The target is an HTH araC/xylS-type domain-containing protein from Pseudoalteromonas.

Target sequence: MLSLFKGVDSAAVLFIAKVDKVLNCLYSDASLSVSQLAKKVALSERQLHRKLTSVAAVTPNEYIRQYRLFQSLPMLRQGSSISQVSHEVGFNSPAYFSACFKKQFSMTPKQYVQSTSDTEG

Starting binder sequence: MLKKELIEIMEFLMSLIWKITRLLVKLVEEGSSGGSPSTKRLTSKLVKIHSKLRSAMRELMKELKKEEKEKQ

The predicted pose of the binder on its target:
Amino acid sequence: MLSLFKGVDSAAVLFIAKVDKVLNCLYSDASLSVSQLAKKVALSERQLHRKLTSVAAVTPNEYIRQYRLFQSLPMLRQGSSISQVSHEVGFNSPAYFSACFKKQFSMTPKQYVQSTSDTEG
Amino acid sequence: MLKKELIEIMEFLMSLIWKITRLLVKLVEEGSSGGSPSTKRLTSKLVKIHSKLRSAMRELMKELKKEEKEKQ
Repeated sequence: MLSLFKGVDSAAVLFIAKVDKVLNCLYSDASLSVSQLAKKVALSERQLHRKLTSVAAVTPNEYIRQYRLFQSLPMLRQGSSISQVSHEVGFNSPAYFSACFKKQFSMTPKQYVQSTSDTEG
Repeated sequence: MLKKELIEIMEFLMSLIWKITRLLVKLVEEGSSGGSPSTKRLTSKLVKIHSKLRSAMRELMKELKKEEKEKQ
């Protein structure tokens, strides 16, 4: 029975599901580290890095940042300030949040909020 | 600008991915002793769907980065 799941790459998906479950609980904690994430999924940091690169094509730090940034989108649309949103999704500074947001979405959080408002007008 | 619509499609995809991962965890945990044939079929289908959604997300993120470079 277990060998049947190997044929559909289920181990990789179940790994990422476990990571996502941990992040759902911890993403907003600015002190969350790659080391803590690795412990929570019962892997070394090296193993976590290898598996995340294989499954999601990103490093563990990048995966955490991506998770936080996706969580920020509805908060921004609901009108929370950029500073407030950055704190709520686990960034230590609004400047770093804005830089990471731009790297991921190719626009700043301010530009995103403004473009959403323009379409509603 | 198509960027905001692309970002919102990506947000929708990511929320769907997260729903599927939560369901997969439940199915594996509740069916750990072997499960029913229908539970195994659902699990297998959801694994495939999850993989395709991750690939689509990766392609959309690449497309966003191409648009950024073309504007430069």

Every structure and outcome here reflects how a prediction model sees the interface, and none comes from a laboratory measurement.

## Round 1: position 68

Q: Binder E68, in helix 2, rests against S106 in a target loop. What follows from E to Q at position 68?

A: The modelled interface is essentially unchanged. Q68 keeps the contact and adds a hydrogen bond to target S106, so the charge appears dispensable. The parent sequence, meaning the best design so far, remains the starting one.

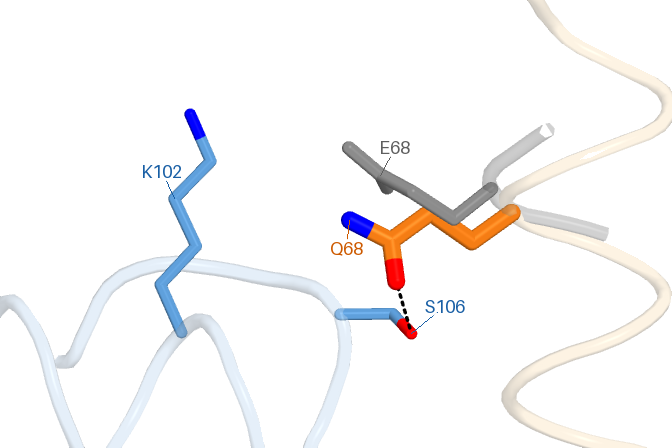
E to Q at position 68 near target K102 and S106, with the old side chain gray, the new one orange and target residues blue. Only one of the repeated predictions is pictured each time, with dashes for its possible hydrogen bonds; the text counts only contacts that most of the models share.

## Round 2: positions 3 and 18

Q: In binder helix 1, K3 touches target S106 and M107, hydrogen bonding to the S106 backbone, while W18 covers target D20, Y67 and Q71. What comes of K to Y at position 3 with W to V at position 18?

A: The modelled interface deteriorates, and both are dropped. Y3 keeps only target M107, and the short V18 makes no lasting contact. Either loss could be responsible.

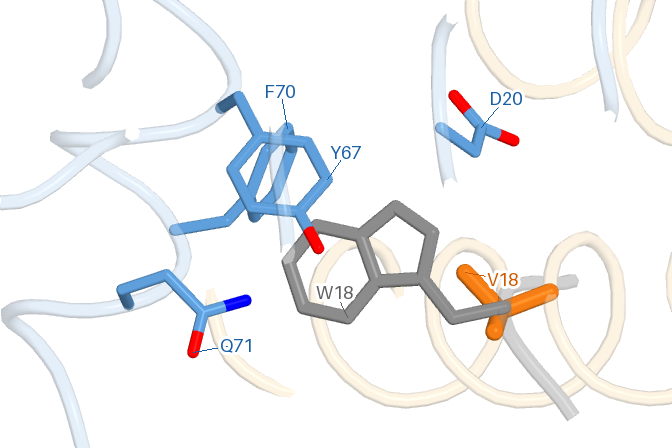
W to V at position 18, with target D20, Y67, F70 and Q71.

## Round 3: positions 4 and 7

Q: Early in binder helix 1, K4 touches target S115, and I7 sits among target L73, F105, M107 and Y112. How does the design fare with K to Y at position 4 and I to V at position 7?

A: It is predicted to bind more tightly and becomes the parent sequence. Y4 lies along target Y112, S115 and T116, hydrogen bonding to T116. V7 retains its neighbors except M107, and binder E11 gains contact with target P74 and a hydrogen bond to Y112. A broad ring beside a smaller buried side chain may seat the helix better, though their contributions cannot be separated.

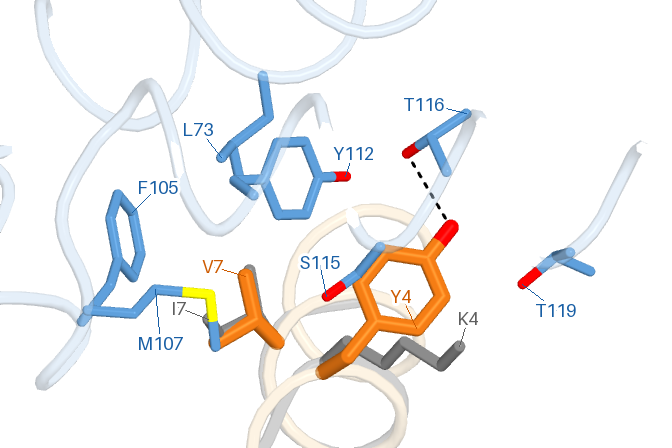
K to Y at position 4 and I to V at position 7, with target L73, F105, M107, Y112, S115, T116 and T119.

## Round 4: positions 25 and 61

Q: Binder V25 in helix 1 meets target A17 and K21, and binder M61 in helix 2 meets target Q104. What about V to L at position 25 and M to R at position 61?

A: The prediction holds level, so the parent sequence stays. L25 also reaches target K18 and R61 hydrogen bonds to target Q104, but binder E11 loses its newly gained contacts. The gains and losses may cancel.

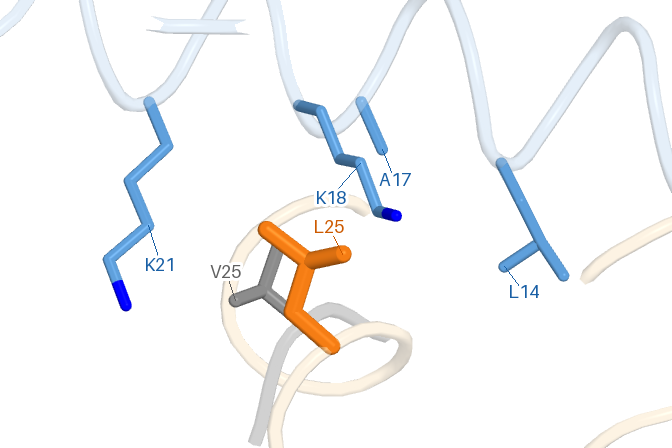
V to L at position 25, with target L14, A17, K18 and K21.

## Round 5: positions 18 and 56

Q: Binder W18 now spans target D20, Y67, F70 and Q71, while binder A56 in helix 2 has no regular partner. What happens with W to F at position 18 and A to S at position 56?

A: This variant is predicted to bind more weakly and is set aside. F18 keeps target Y67 and Q71 but loses D20 and F70, and S56 stays out of contact. The shorter reach may matter, as may serine's weaker tendency to form a helix.

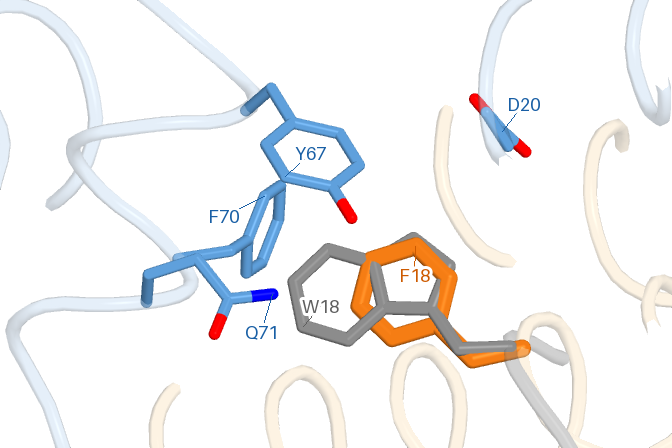
W to F at position 18, with target D20, Y67, F70 and Q71.

## Round 6: position 54

Q: Binder R54 in helix 2 leans on target I16, forms a salt bridge with D20 and hydrogen bonds to Y63. What is the effect of R to K at position 54?

A: The modelled interface deteriorates sharply, and arginine stays. The variant cannot be placed reliably on the target, so its contacts are unknown. Positive charge alone seems insufficient: arginine's longer reach and flat, branched tip may let it serve several partners at once.

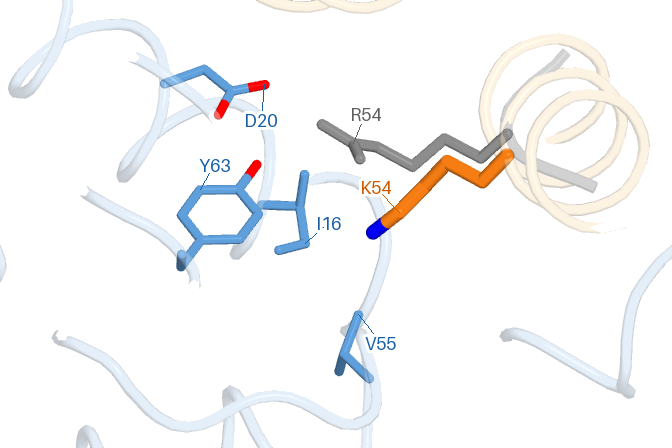
R to K at position 54, overlaid on the earlier design's pose, with target I16, D20, V55 and Y63.

## Round 7: positions 14 and 54

Q: Binder M14 in helix 1 touches target F70, and binder R54 engages target I16, D20 and Y63. Where do M to R at position 14 and R to H at position 54 lead?

A: Predicted binding weakens, and neither is kept. R14 retains target F70 and takes over the bonds to D20 and Y63, while H54 touches target A56. The binder also settles differently, loosening its E11 and V25 contacts. Supplying those bonds from the other helix may compromise the fit elsewhere.

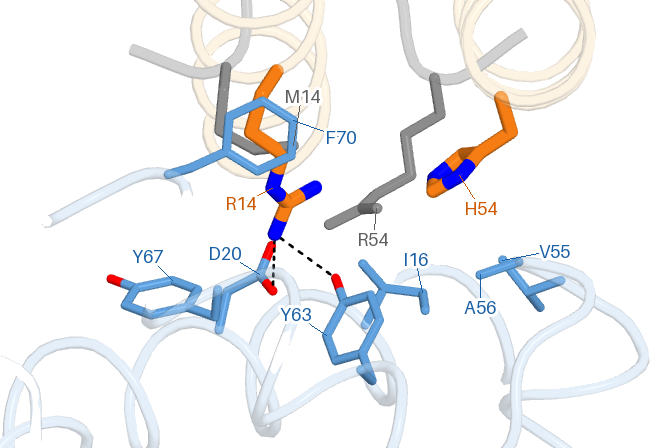
M to R at position 14 and R to H at position 54, with target I16, D20, V55, A56, Y63, Y67 and F70.

## Round 8: positions 64 and 65

Q: Late in binder helix 2, L64 lies against target F105 and S106, and K65 hydrogen bonds to the target K103 backbone. What results from L to K at position 64 and K to R at position 65?

A: The modelled interface deteriorates, leaving the parent sequence in place. K64 hydrogen bonds to the target F105 backbone, but R65 sits near the likewise positive target K103. The binder moves, and its K3 and E11 lose hydrogen bonds. Repulsion or the loss of a nonpolar side chain could be the cause.

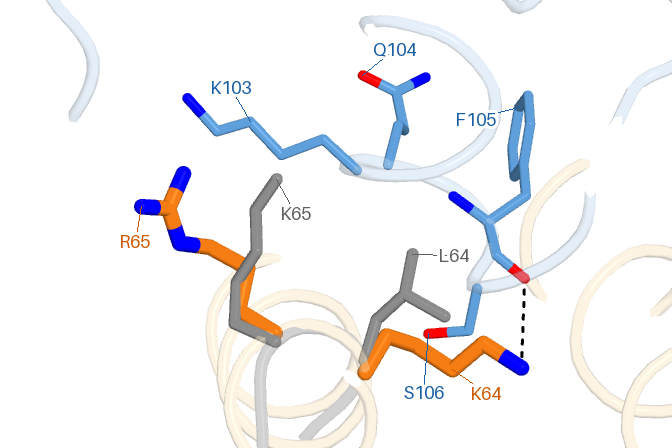
L to K at position 64 and K to R at position 65, with the old binder overlaid on the new pose beside target K103, Q104, F105 and S106.

## Round 9: position 14

Q: Binder M14 has target F70 as its partner. How does M to F at position 14 turn out?

A: The modelled interface improves, and F14 joins the parent sequence. It covers target Y67, F70 and Q71, while binder W18 leaves D20, Y67 and F70 for target K21 and N24. The new division of this surface may help, although that does not establish a need for a ring at position 14.

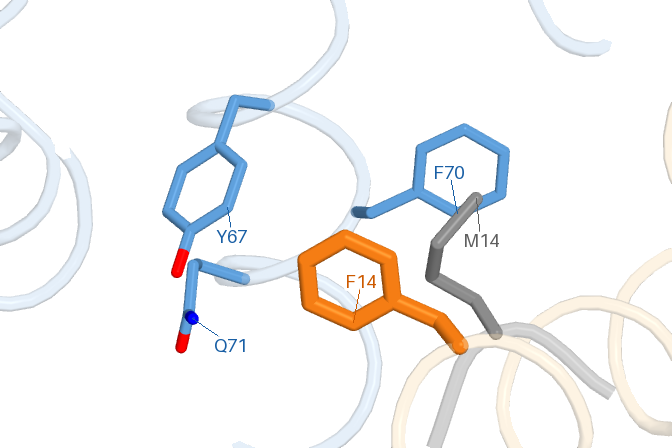
M to F at position 14, with target Y67, F70 and Q71.

## Round 10: position 47

Q: Binder V47 in helix 2 nestles against target S10, V13 and L14. What does V to T at position 47 do?

A: The variant is expected to bind more weakly, so valine remains. T47 keeps target S10 and V13 but loses L14. Threonine has nearly the same shape, which suggests that its hydroxyl suits this largely nonpolar patch less well than a methyl group.

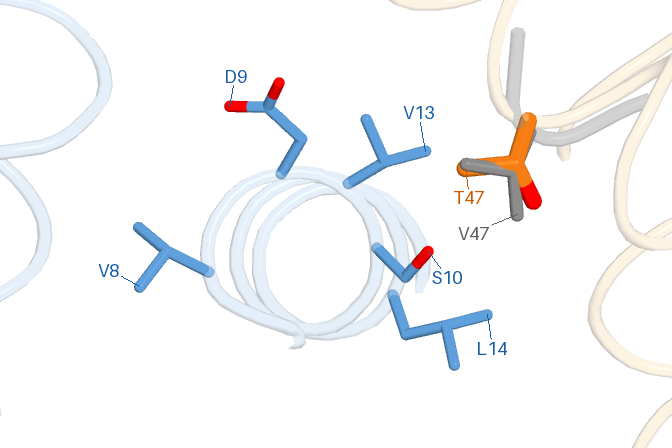
V to T at position 47, with target V8, D9, S10, V13 and L14.

## Round 11: position 50

Q: One turn along, binder H50 touches target V13. What follows from H to Y at position 50?

A: The modelled interface deteriorates, and histidine is retained. Yet Y50 adds target I16 and A17 and hydrogen bonds to D20. These contacts do not explain the result, a reminder that touching more of the target need not help.

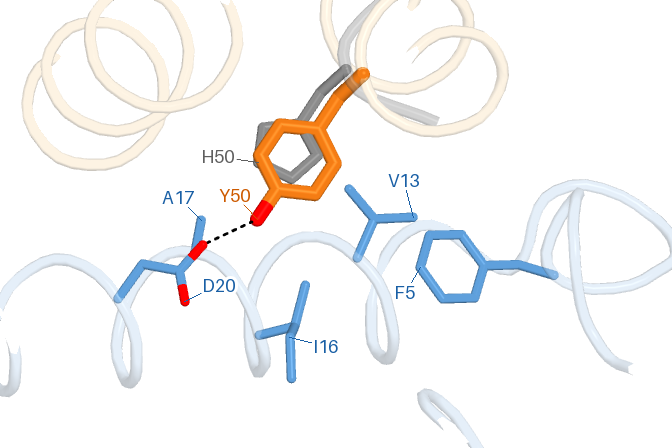
H to Y at position 50, with target F5, V13, I16, A17 and D20.

## Round 12: positions 11 and 57

Q: Binder E11 in helix 1 touches target L73 and P74 and forms a salt bridge with R77. Binder M57 in helix 2 touches target F70. What comes of E to L at position 11 and M to F at position 57?

A: Predicted binding is far weaker, and both are discarded. The nonpolar contacts at these positions survive, but the salt bridge is gone. Binder M10 also loses target F105, and binder F14 loses target Q71. The missing charge pair is a plausible cause, though the rigid F57 could also disturb the fit.

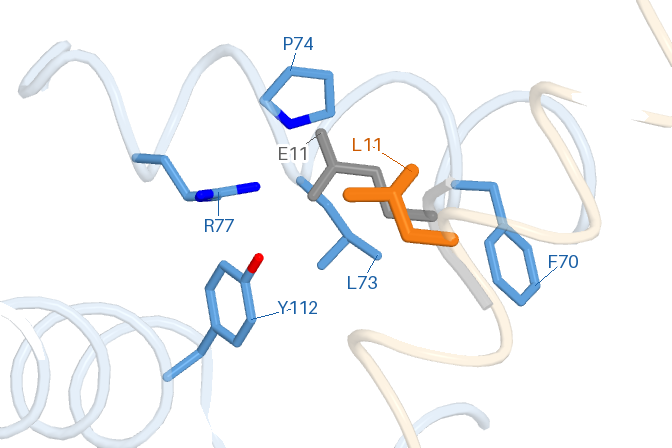
E to L at position 11, with target F70, L73, P74, R77 and Y112.

## Round 13: position 21

Q: Binder T21 in helix 1 faces target A17. How does the design respond to T to L at position 21?

A: The modelled interface deteriorates markedly, so threonine stays. L21 meets target I16 instead, while binder W18 and V25 lose target K21 and binder F14 loses target Q71. Leucine is probably too large for this close approach between helices.

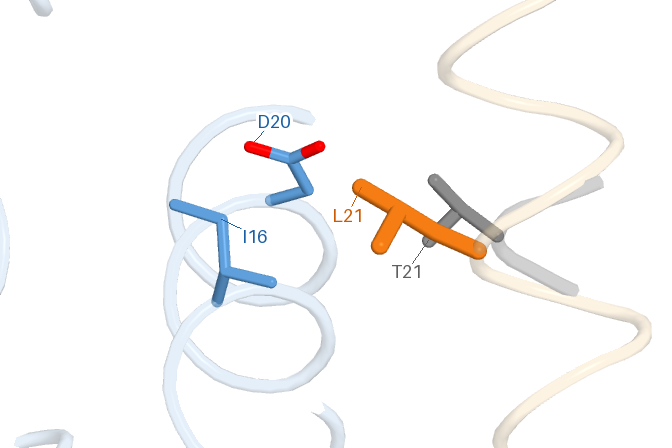
T to L at position 21, with the old binder overlaid on the new pose beside target I16 and D20.

## Round 14: position 14

Q: Binder F14 covers target Y67, F70 and Q71. What happens with F to Q at position 14?

A: Predicted binding is about the same, and the parent sequence keeps F14. Q14 touches only target F70, but binder W18 returns to target D20, Y67 and F70, perhaps compensating. A ring at position 14 therefore seems optional. Methionine gave a similar arrangement, so the contacts leave its poorer showing unexplained.

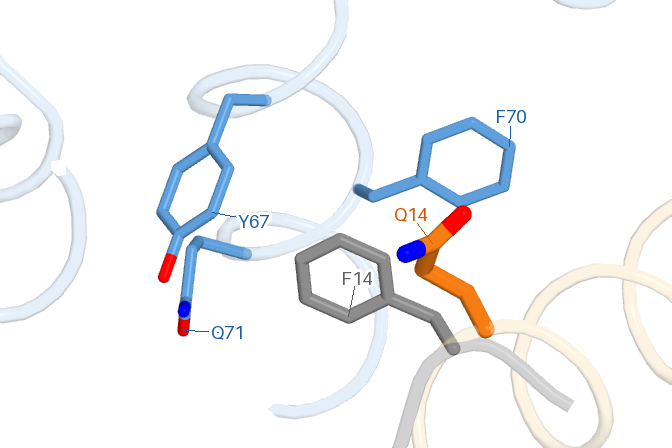
F to Q at position 14, with target Y67, F70 and Q71.

## Round 15: positions 8 and 18

Q: In binder helix 1, E8 only grazes target R77 and Y112, and W18 rests on target K21 and N24. What is the effect of E to R at position 8 and W to Q at position 18?

A: The design is predicted to bind more tightly, and both enter the parent sequence. Q18 hydrogen bonds to target D20, and R8 lies against target Y112 and R77 despite sharing R77's charge. With F14 covering the aromatic patch, position 18 may be free to serve D20, but neither substitution can be credited alone.

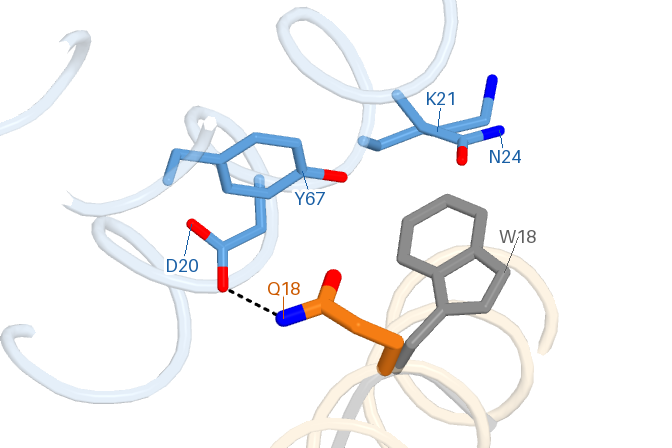
W to Q at position 18, with target D20, K21, N24 and Y67.

## Round 16: positions 17 and 18

Q: Binder I17 brushes target D20, and binder Q18 hydrogen bonds to it. Where do I to V at position 17 and Q to T at position 18 lead?

A: The modelled interface deteriorates, and neither is carried forward. V17 still skims target D20, while T18 has no persistent partner. Threonine is probably too short to reach, although both new residues also favor helices less than those they replace.

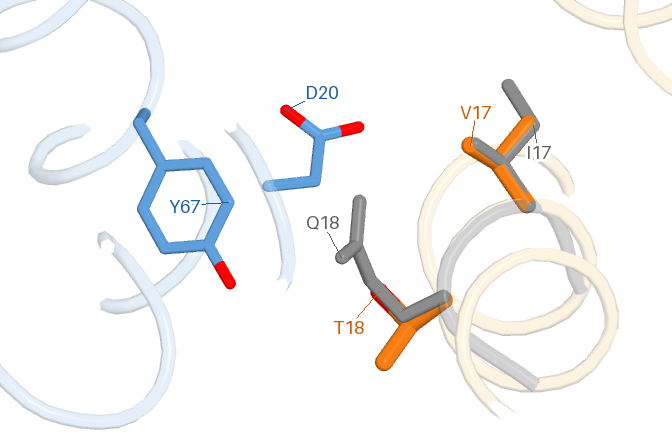
I to V at position 17 and Q to T at position 18, with target D20 and Y67.

## Round 17: position 29

Q: Binder E29, late in helix 1, makes glancing contact with target K21. What results from E to K at position 29?

A: The modelled interface neither improves nor deteriorates appreciably, and the parent sequence stands. K29 has no consistent target contact, so this position probably lies too far out for its charge to matter.

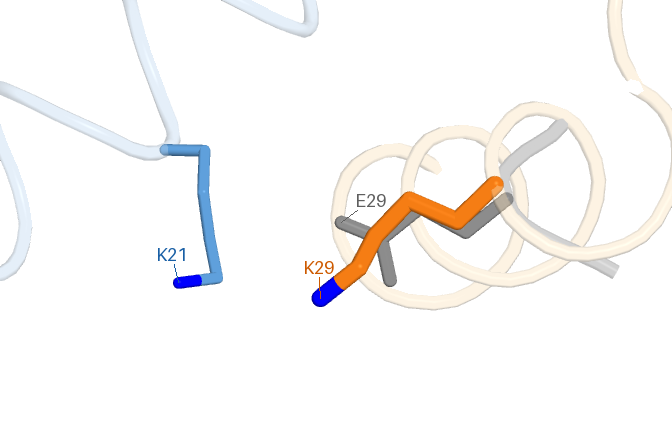
E to K at position 29, with target K21.

## The final design

The best design overall comes from round 15 and carries Y4, V7, R8, F14 and Q18. It is predicted to bind far more tightly than the starting binder, with a confidently modelled interface.

Final binder sequence: MLKYELVRIMEFLFSLIQKITRLLVKLVEEGSSGGSPSTKRLTSKLVKIHSKLRSAMRELMKELKKEEKEKQ

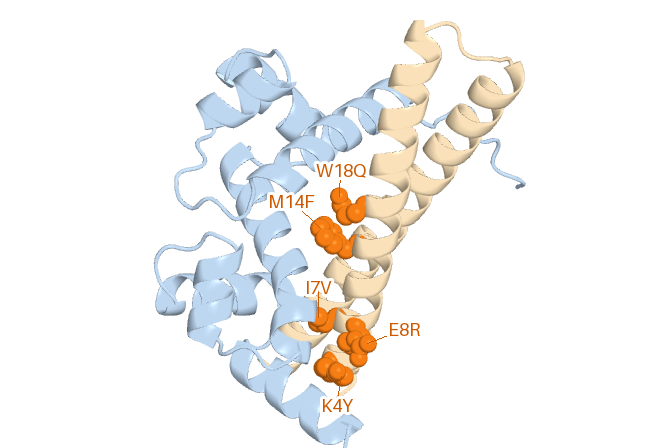
The whole final complex, with the target pale blue, the binder pale orange and side chains that differ from the start as orange spheres.

## What this target wants

Near the target's C-terminal end, the predictions favor binder Y4 along target Y112, S115 and T116, paired with a compact, nonpolar V7 against target L73 and F105. They also favor keeping an acidic E11 opposite target R77 and a nonpolar L64 beside target F105, though these were changed only in pairs.

In the middle, they favor F14 against target Y67, F70 and Q71, with glutamine a comparable alternative while W18 is present. Binder Q18, introduced together with R8, offers the reach and polarity to meet target D20. Arginine is strongly preferred over lysine at binder position 54, even though its only steady contact in the final model is target I16.

Along the target helix bearing V13, L14 and A17, the predictions favor a small T21, a nonpolar V47 and histidine over tyrosine at binder position 50. They argue against extra bulk at position 21, a hydroxyl at position 47 and, less certainly, short side chains at position 18. Charge at binder positions 29 and 68 appears to matter little.